Scientist: The target is cob(I)yrinic acid a,c-diamide adenosyltransferase from Bacillota: MKDRQGIVMVYTGNGKGKTTSALGLALRASGHDEKIFMVQFRKSDPTYGEIQAIRKFLPNMTVLQSARSRFRKRGDFEEADYADAQNVFNKGKEALLSGEYDLVIFDEINFALYNDLLQLDDVLNMLKERPRHVNVVLTGRYACDEIIAAADLVSEVKEIKHHYQAGVKAQPGVEY
The starting minibinder is: GPKFEEYLDNLPVHDHQRPAVGRLYALDQQGRSLSTDPEAQRIIAEQRFTPDQVEDVRKMFEALQ

Predicted starting complex, target first:
Amino acid sequence: MKDRQGIVMVYTGNGKGKTTSALGLALRASGHDEKIFMVQFRKSDPTYGEIQAIRKFLPNMTVLQSARSRFRKRGDFEEADYADAQNVFNKGKEALLSGEYDLVIFDEINFALYNDLLQLDDVLNMLKERPRHVNVVLTGRYACDEIIAAADLVSEVKEIKHHYQAGVKAQPGVEY
Amino acid sequence: GPKFEEYLDNLPVHDHQRPAVGRLYALDQQGRSLSTDPEAQRIIAEQRFTPDQVEDVRKMFEALQ
């Protein structure tokens, strides 16, 4: 167990860079032989470049993705959607509270909270109970005020300009 | 509008696909089908929408009517 005070970091906003920032922290931590655990809400495609890179090149990093995600209007989520979000959260929480990881990333958890797929108090209590040394990252649009208040660092990623509006198609290494 | 953005936030697509959903919606508003329109099909391929994502986009557009 490291002798340090871990921090809670939130990346929110409408621009590209939230998940990429969390992955950058994971890369830096891995360079210091730290252990990283990442869970992803709403993301289930293992063919994205970062998932492949983690599995090929980052033995100190574990990633668990959502089982599947489908479009629902807010308020129209079904029992299976709640069960998936709860399972992803439980896996991340188990990793966090174990004390075995130095960095735990909850990618897109702000989406799950925004849509009431998780109980806010469960997330806030998890953050309060985290082992002292563990750094935590929460990402996603629309981070709520309570999550922001619980965080030590909050970055809002704004979309000022996007290359899709200029007709540039998605490309490997940038989008996937 | 505001309802479009709310539904887009709940669409299980990656952030890079979000502007493309807006373009697909413009085509849909012109009566151009996601399944048959050449431009819609090109956008779907170039932005790597999966078949499940295309079906979800279609459901989103139906809900916006």
């Amino acid at each position: 167990m490291k002798d340090r005070q871990g921090i809670v970091m939130v990346y929110t906003g409408n621009g590209k860079g939230k998940t990429t920032s969390a992955l950058g922290l994971a890369l830096r931590a891995s360079g210091h032989d730290e252990k990283i655990f990442m869970v992803q809400f709403r993301k289930s495609d293992p063919t994205y470049g970062e998932i492949q890179a983690i599995r090929k090149f980052l033995p100190n990093m574990t990633v668990l993705q959502s089982a599947r995600s489908r479009f629902r209007k807010r308020g129209d989520f079904e029992e299976a959607d709640y069960a998936d979000a709860q399972n992803v959260f439980n896996k991340g929480k188990e990793a966090l509270l174990s004390g075995e990881y130095d960095l735990v990333i909850f990618d897109e958890i702000n989406f799950a909270l925004y849509n009431d797929l998780l109980q806010l108090d469960d997330v806030l209590n998890m953050l309060k109970e985290r082992p002292r040394h563990v750094n935590v990252v929460l990402t996603g649009r629309y981070a709520c005020d309570e999550i922001i208040a619980a965080a030590d660092l909050v970055s809002e990623v704004k979309e000022i300009k996007h290359h899709y509006q200029a007709g540039v198609k998605a490309q490997p290494g940038v989008e996937y | 509008g505001p309802k479009f953005e709310e539904y887009l936030d709940n669409l299980p697509v990656h952030d890079h696909q979000r502007p493309a959903v807006g373009r697909l919606y413009a085509l849909d508003q012109q009566g151009r089908s996601l399944s048959t329109d050449p431009e819609a099909q090109r956008i779907i391929a170039e932005q790597r929408f999966t078949p499940d994502q295309v079906e979800d986009v279609r459901k989103m557009f139906e809900a916006l009517q």

Colleague: All structures and binding outcomes here are computed predictions, not measurements.

Scientist: In the first round, would you expect binder mutations E6D+I43M to destabilise the complex?

Colleague: No, predicted stability stays about the same. Position 6 loses a faint contact with target R74, and methionine, like isoleucine, only grazes target Y164. The starting design remains the reference, our best so far.

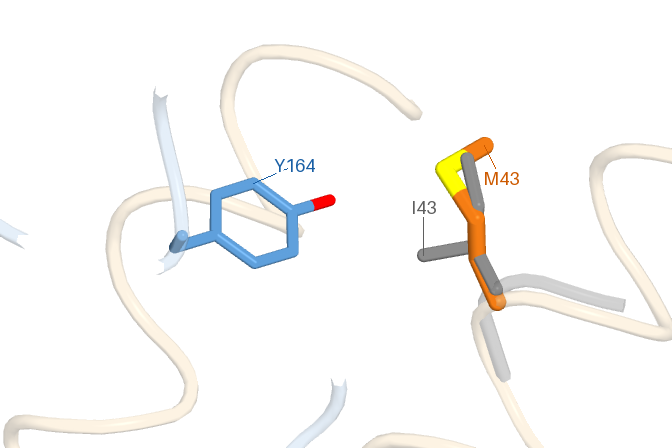
I43M beside target Y164, with the old side chain gray, the new one orange and target residues blue. In every panel, a dashed line is a polar contact in that particular model; the text follows the consensus of the predictions, so the two can differ.

Scientist: Would P12N+H16D count as affinity-maturing?

Colleague: Yes, predicted affinity improves, making this the reference. The binder shifts position. Its loop proline rested against target S69, R70 and F71; asparagine hydrogen-bonds to target R42 and the R70 and R72 backbones. In binder helix 2, position 16 trades a hydrogen bond to target Y48 for a salt bridge with target K16. Either mutation could be responsible.

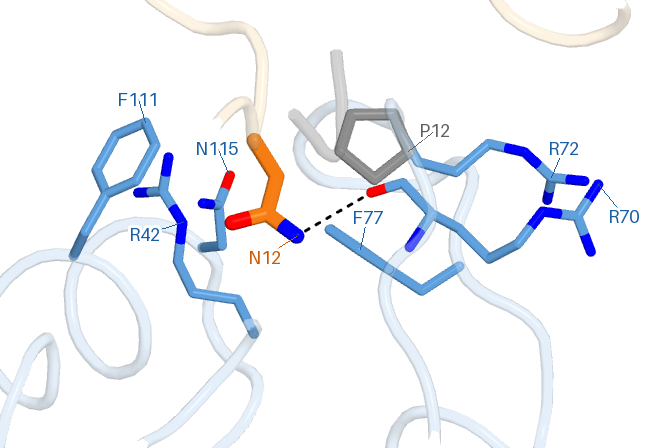
P12N near target R42, R70, R72 and F77, with the old binder overlaid on the new pose.

Scientist: What is the expected outcome of H14Y?

Colleague: Probably diminished binding. This loop residue keeps its contacts with target K43 and Y48 and adds a hydrogen bond to the target's D45 backbone. However, binder N12 loses its bond to target R70, and binder D56 its salt bridge with target R72, so accommodating the larger ring may cost contacts elsewhere.

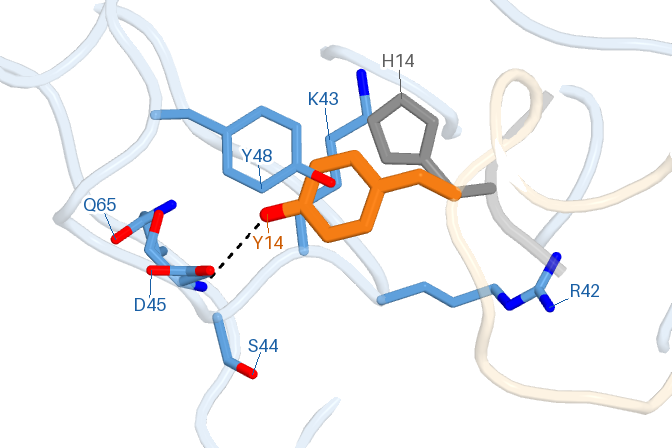
H14Y near target K43, D45 and Y48.

Scientist: Does D9A weaken binding?

Colleague: No, it is predicted to strengthen it, and is carried forward. This helix 1 residue bonds to target Y142 through its backbone, which alanine preserves, so the carboxylate seems dispensable. Binder D15 also gains a salt bridge with target R42.

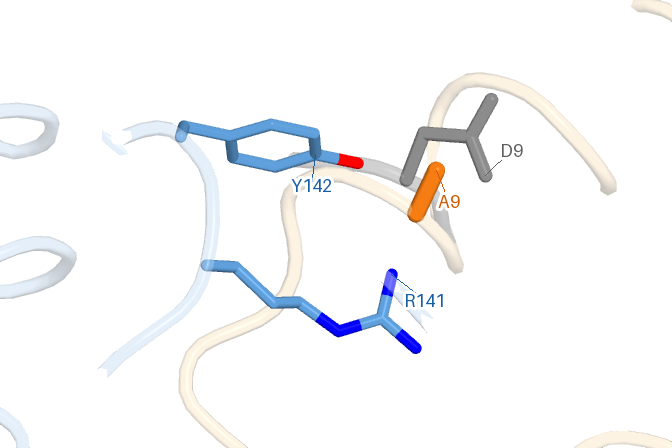
D9A beside target R141 and Y142.

Scientist: Up, down or flat: binding after Y7W+D16P?

Colleague: Sharply down, in the prediction. Either ring at position 7 lies against target K73, but proline at 16 removes the salt bridge with target K16, and neighbouring binder D15 loses its bridge to target R42. Lost charge or a constrained backbone may be responsible, though tryptophan's effect isn't isolated.

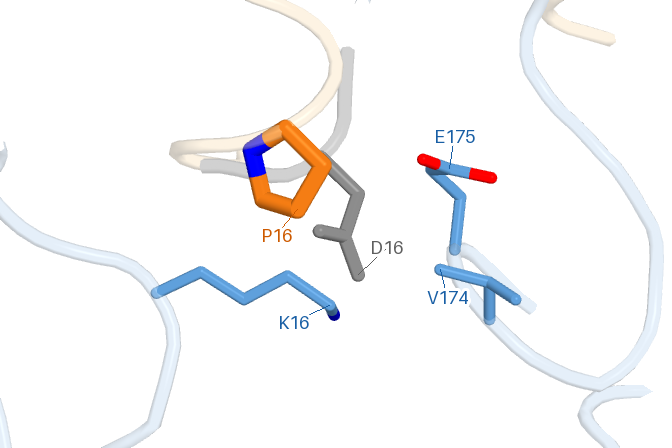
D16P near target K16, V174 and E175.

Scientist: Does L11F+P19A bind more tightly or more loosely than the reference?

Colleague: More loosely, as modelled. The binder's loop leucine sits against target F71 and R72; phenylalanine contacts R72 and K73 instead, while binder Y7 loses K73. Alanine at 19 still meets target Y164. The bulkier ring may disturb local packing, but either mutation could contribute.

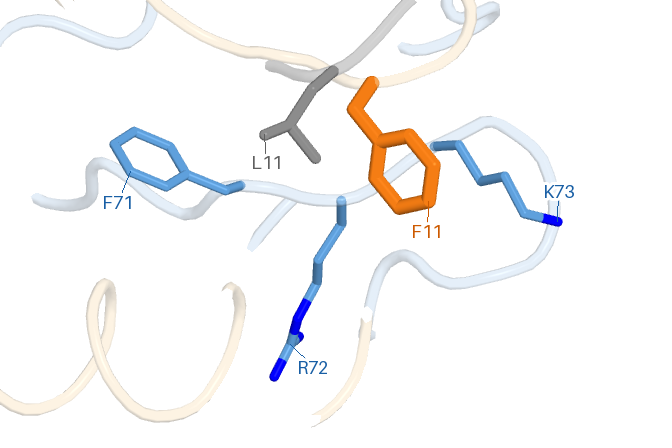
L11F beside target F71, R72 and K73.

Scientist: Would you expect L11K+V13M to destabilise the complex?

Colleague: Yes, severe destabilisation is predicted. Both original loop residues touch target F71, and V13's backbone bonds to target R42. The variant cannot be placed reliably, so its contacts are unknown. Lysine plausibly suits neither that aromatic surface nor the positive target R72 nearby.

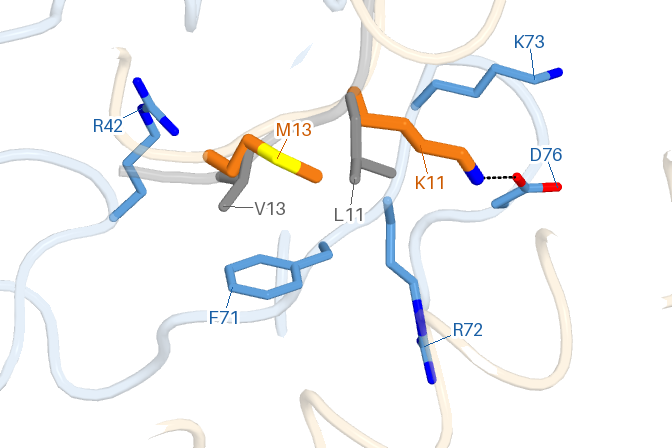
L11K+V13M with target R42, F71, R72 and K73.

Scientist: Would R23V+I43R mature affinity?

Colleague: No, it greatly erodes predicted affinity. Both original residues, in helices 2 and 3, brush target Y164. Valine makes no lasting contact, while the new arginine approaches target K169, possibly causing repulsion. The binder shifts, losing hydrogen bonds to target Y114 and Y142.

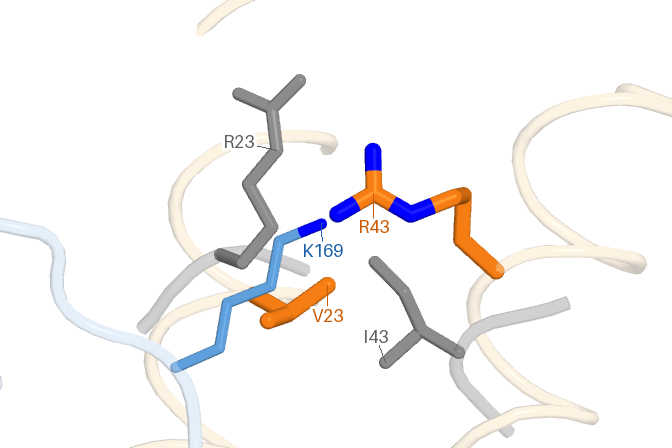
R23V+I43R with target K169, the old binder overlaid on the new pose.

Scientist: What outcome is expected from N12P+D16H?

Colleague: Probably much weaker binding. This restores the starting residues while keeping binder A9. It removes the side chain bridging to target K16, and proline lacks the backbone NH available to asparagine, which pairs with the target's R72 backbone. Those are plausible causes, but no dependable pose emerges to check them.

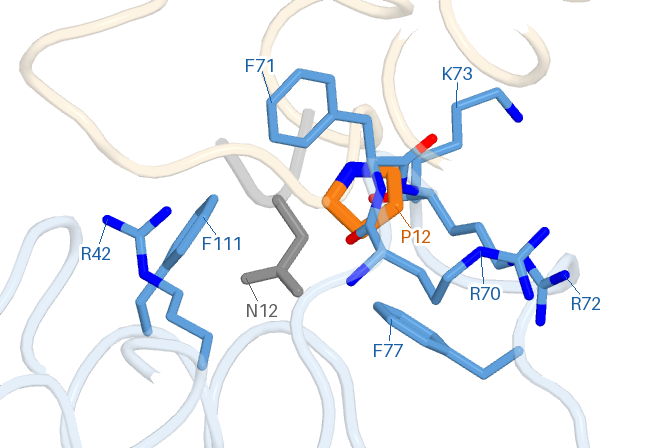
N12P near target R42, R70, R72 and F77, with the variant overlaid on the earlier pose.

Scientist: Does V13D+P19N weaken binding?

Colleague: Yes, it is predicted to. Position 13 leaves target F71 and R42 for salt bridges with target K18 and R141, but also approaches the negative target E108. Position 19 stays against target Y164. The new bridges may not repay the lost packing and the disturbed contacts of binder L11 and N12.

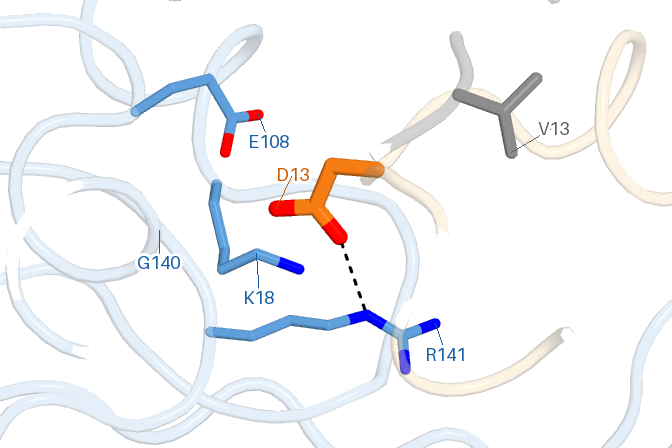
V13D near target K18, E108 and R141, with the old binder overlaid on the new pose.

Scientist: Is binding up, down or flat after L11N+Q53N?

Colleague: Predicted flat, so the reference stands. Position 11 exchanges packing against target F71 and R72 for a backbone hydrogen bond with R72. In helix 4, the shorter amide at 53 loses the target's S69 side chain but still reaches its backbone and F71. Gains and losses may cancel.

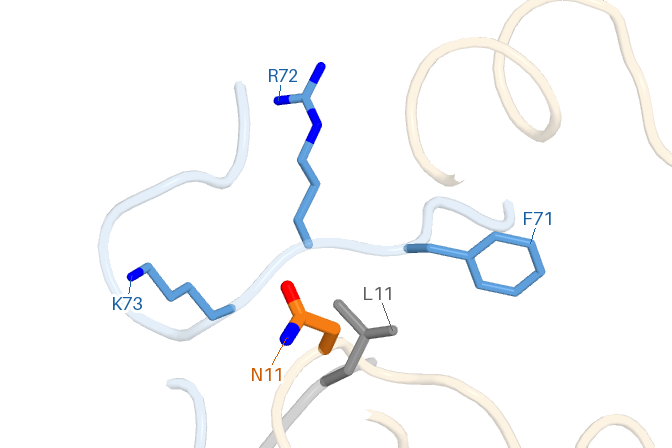
L11N beside target F71, R72 and K73.

Scientist: Is R23V+Q53I tighter or looser than the reference?

Colleague: Far looser, by prediction, with no trustworthy placement. Isoleucine cannot reproduce glutamine's side-chain hydrogen bonding to target S69. But R23V, replacing a residue that skims target Y164, also appeared in an earlier large loss, so neither mutation can be singled out.

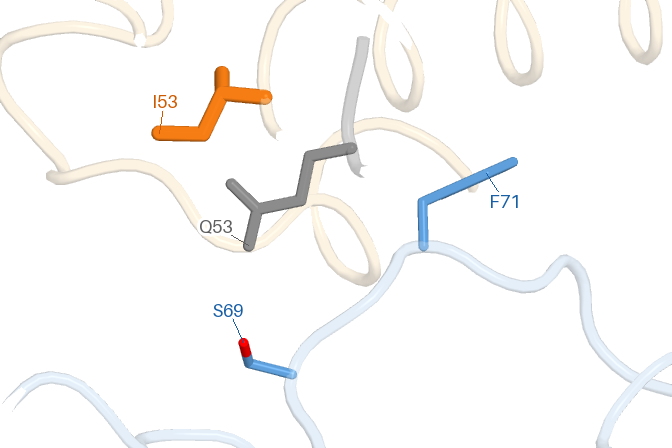
Q53I beside target S69 and F71.

Scientist: Would you expect H14D to destabilise the complex?

Colleague: No, it is predicted to stabilise it, and becomes the reference. The contacts don't readily explain why: aspartate gives up histidine's packing against target K43 and Y48 and sits near the like-charged target E108. Gains elsewhere may compensate, as binder Y7 bonds to target D76, binder A9 bonds to target R141, and binder N12 meets target F111.

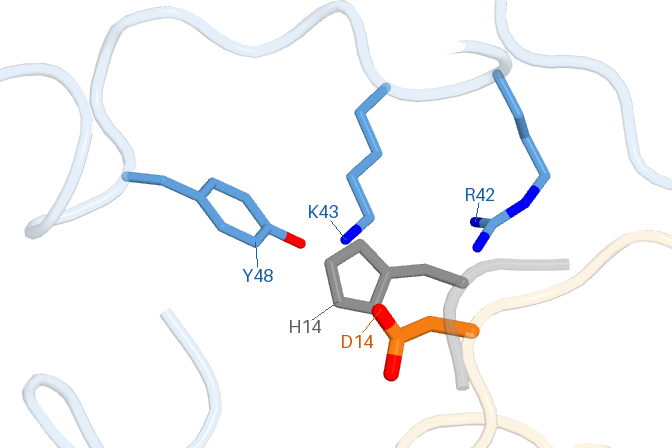
H14D near target R42, K43 and Y48.

Scientist: Would E5Y be an affinity-maturing mutation?

Colleague: No, computed affinity falls steeply. The helix 1 glutamate has no persistent target contact, and tyrosine scarcely reaches target Y142. Yet the binder moves, breaking the bonds from its Y7 to target D76 and from its A9 to target R141 and Y142. That rearrangement may explain the loss.

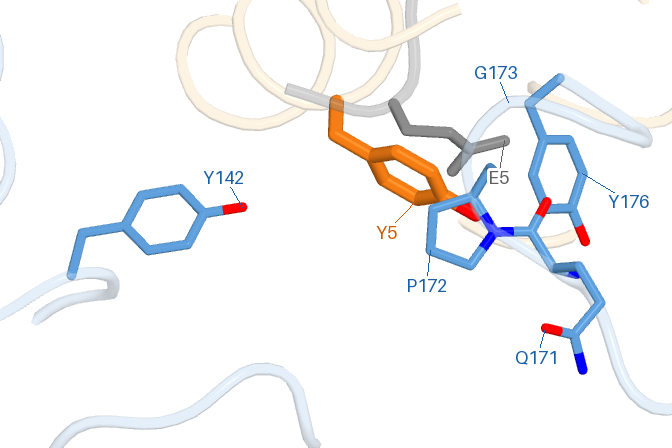
E5Y with target Y142, P172 and Y176, the old binder overlaid on the new pose.

Scientist: What is the expected outcome of P19S+Q47L?

Colleague: Probably improved binding, and both are kept. Serine in helix 2 retains target Y164 and exchanges target Q165 for H162. In helix 3, leucine settles against target Y164, which glutamine only grazed, plausibly giving the ring a better nonpolar partner. The backbones of binder L11 and V13 also gain bonds to target R141. The credit can't be divided between the mutations.

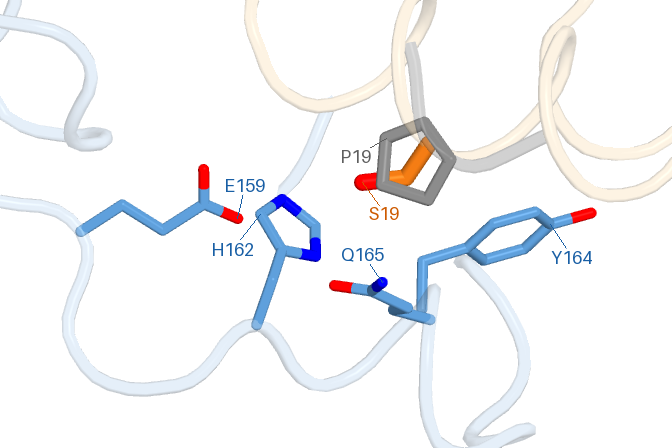
P19S near target H162, Y164 and Q165.

Scientist: Which design is best overall?

Colleague: The one carrying D9A+P12N+H14D+H16D+P19S+Q47L, predicted to bind far better than the start, with a confidently modelled interface: GPKFEEYLANLNVDDDQRSAVGRLYALDQQGRSLSTDPEAQRIIAELRFTPDQVEDVRKMFEALQ

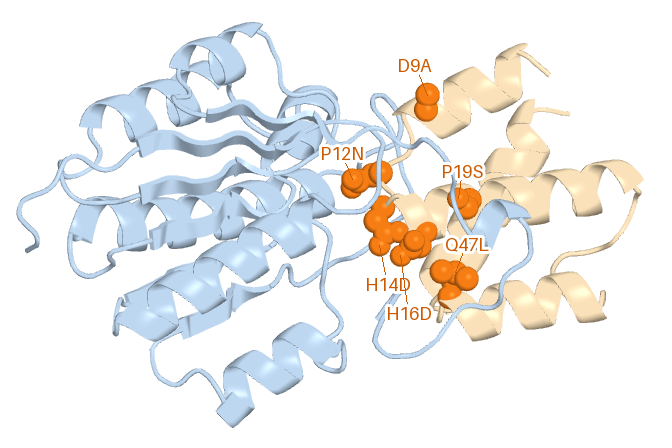
The whole final complex, with the target pale blue, the binder pale orange and side chains that differ from the start as orange spheres.

Scientist: What does this target want from a binder?

Colleague: The predictions favor packing around its aromatic residues: binder L11, V13, F49 and V57 against target F71, and binder A20, I43 and L47 against target Y164. Around these, they favor acidic binder residues facing target bases: D15 with K18, D16 with K16, and D56 with R70 and R72. Amides suit binder positions 12 and 53, hydrogen-bonding to target R42 and S69 respectively. Alanine suffices at 9, where the backbone does the bonding, and aspartate is preferred to histidine or tyrosine at 14, for unclear reasons.

They disfavor tyrosine at binder positions 5 and 14. Less certainly, because these mutations came in pairs, they argue against proline at 12 or 16, charge or extra bulk at 11 and 13, valine at 23, arginine at 43 and isoleucine at 53.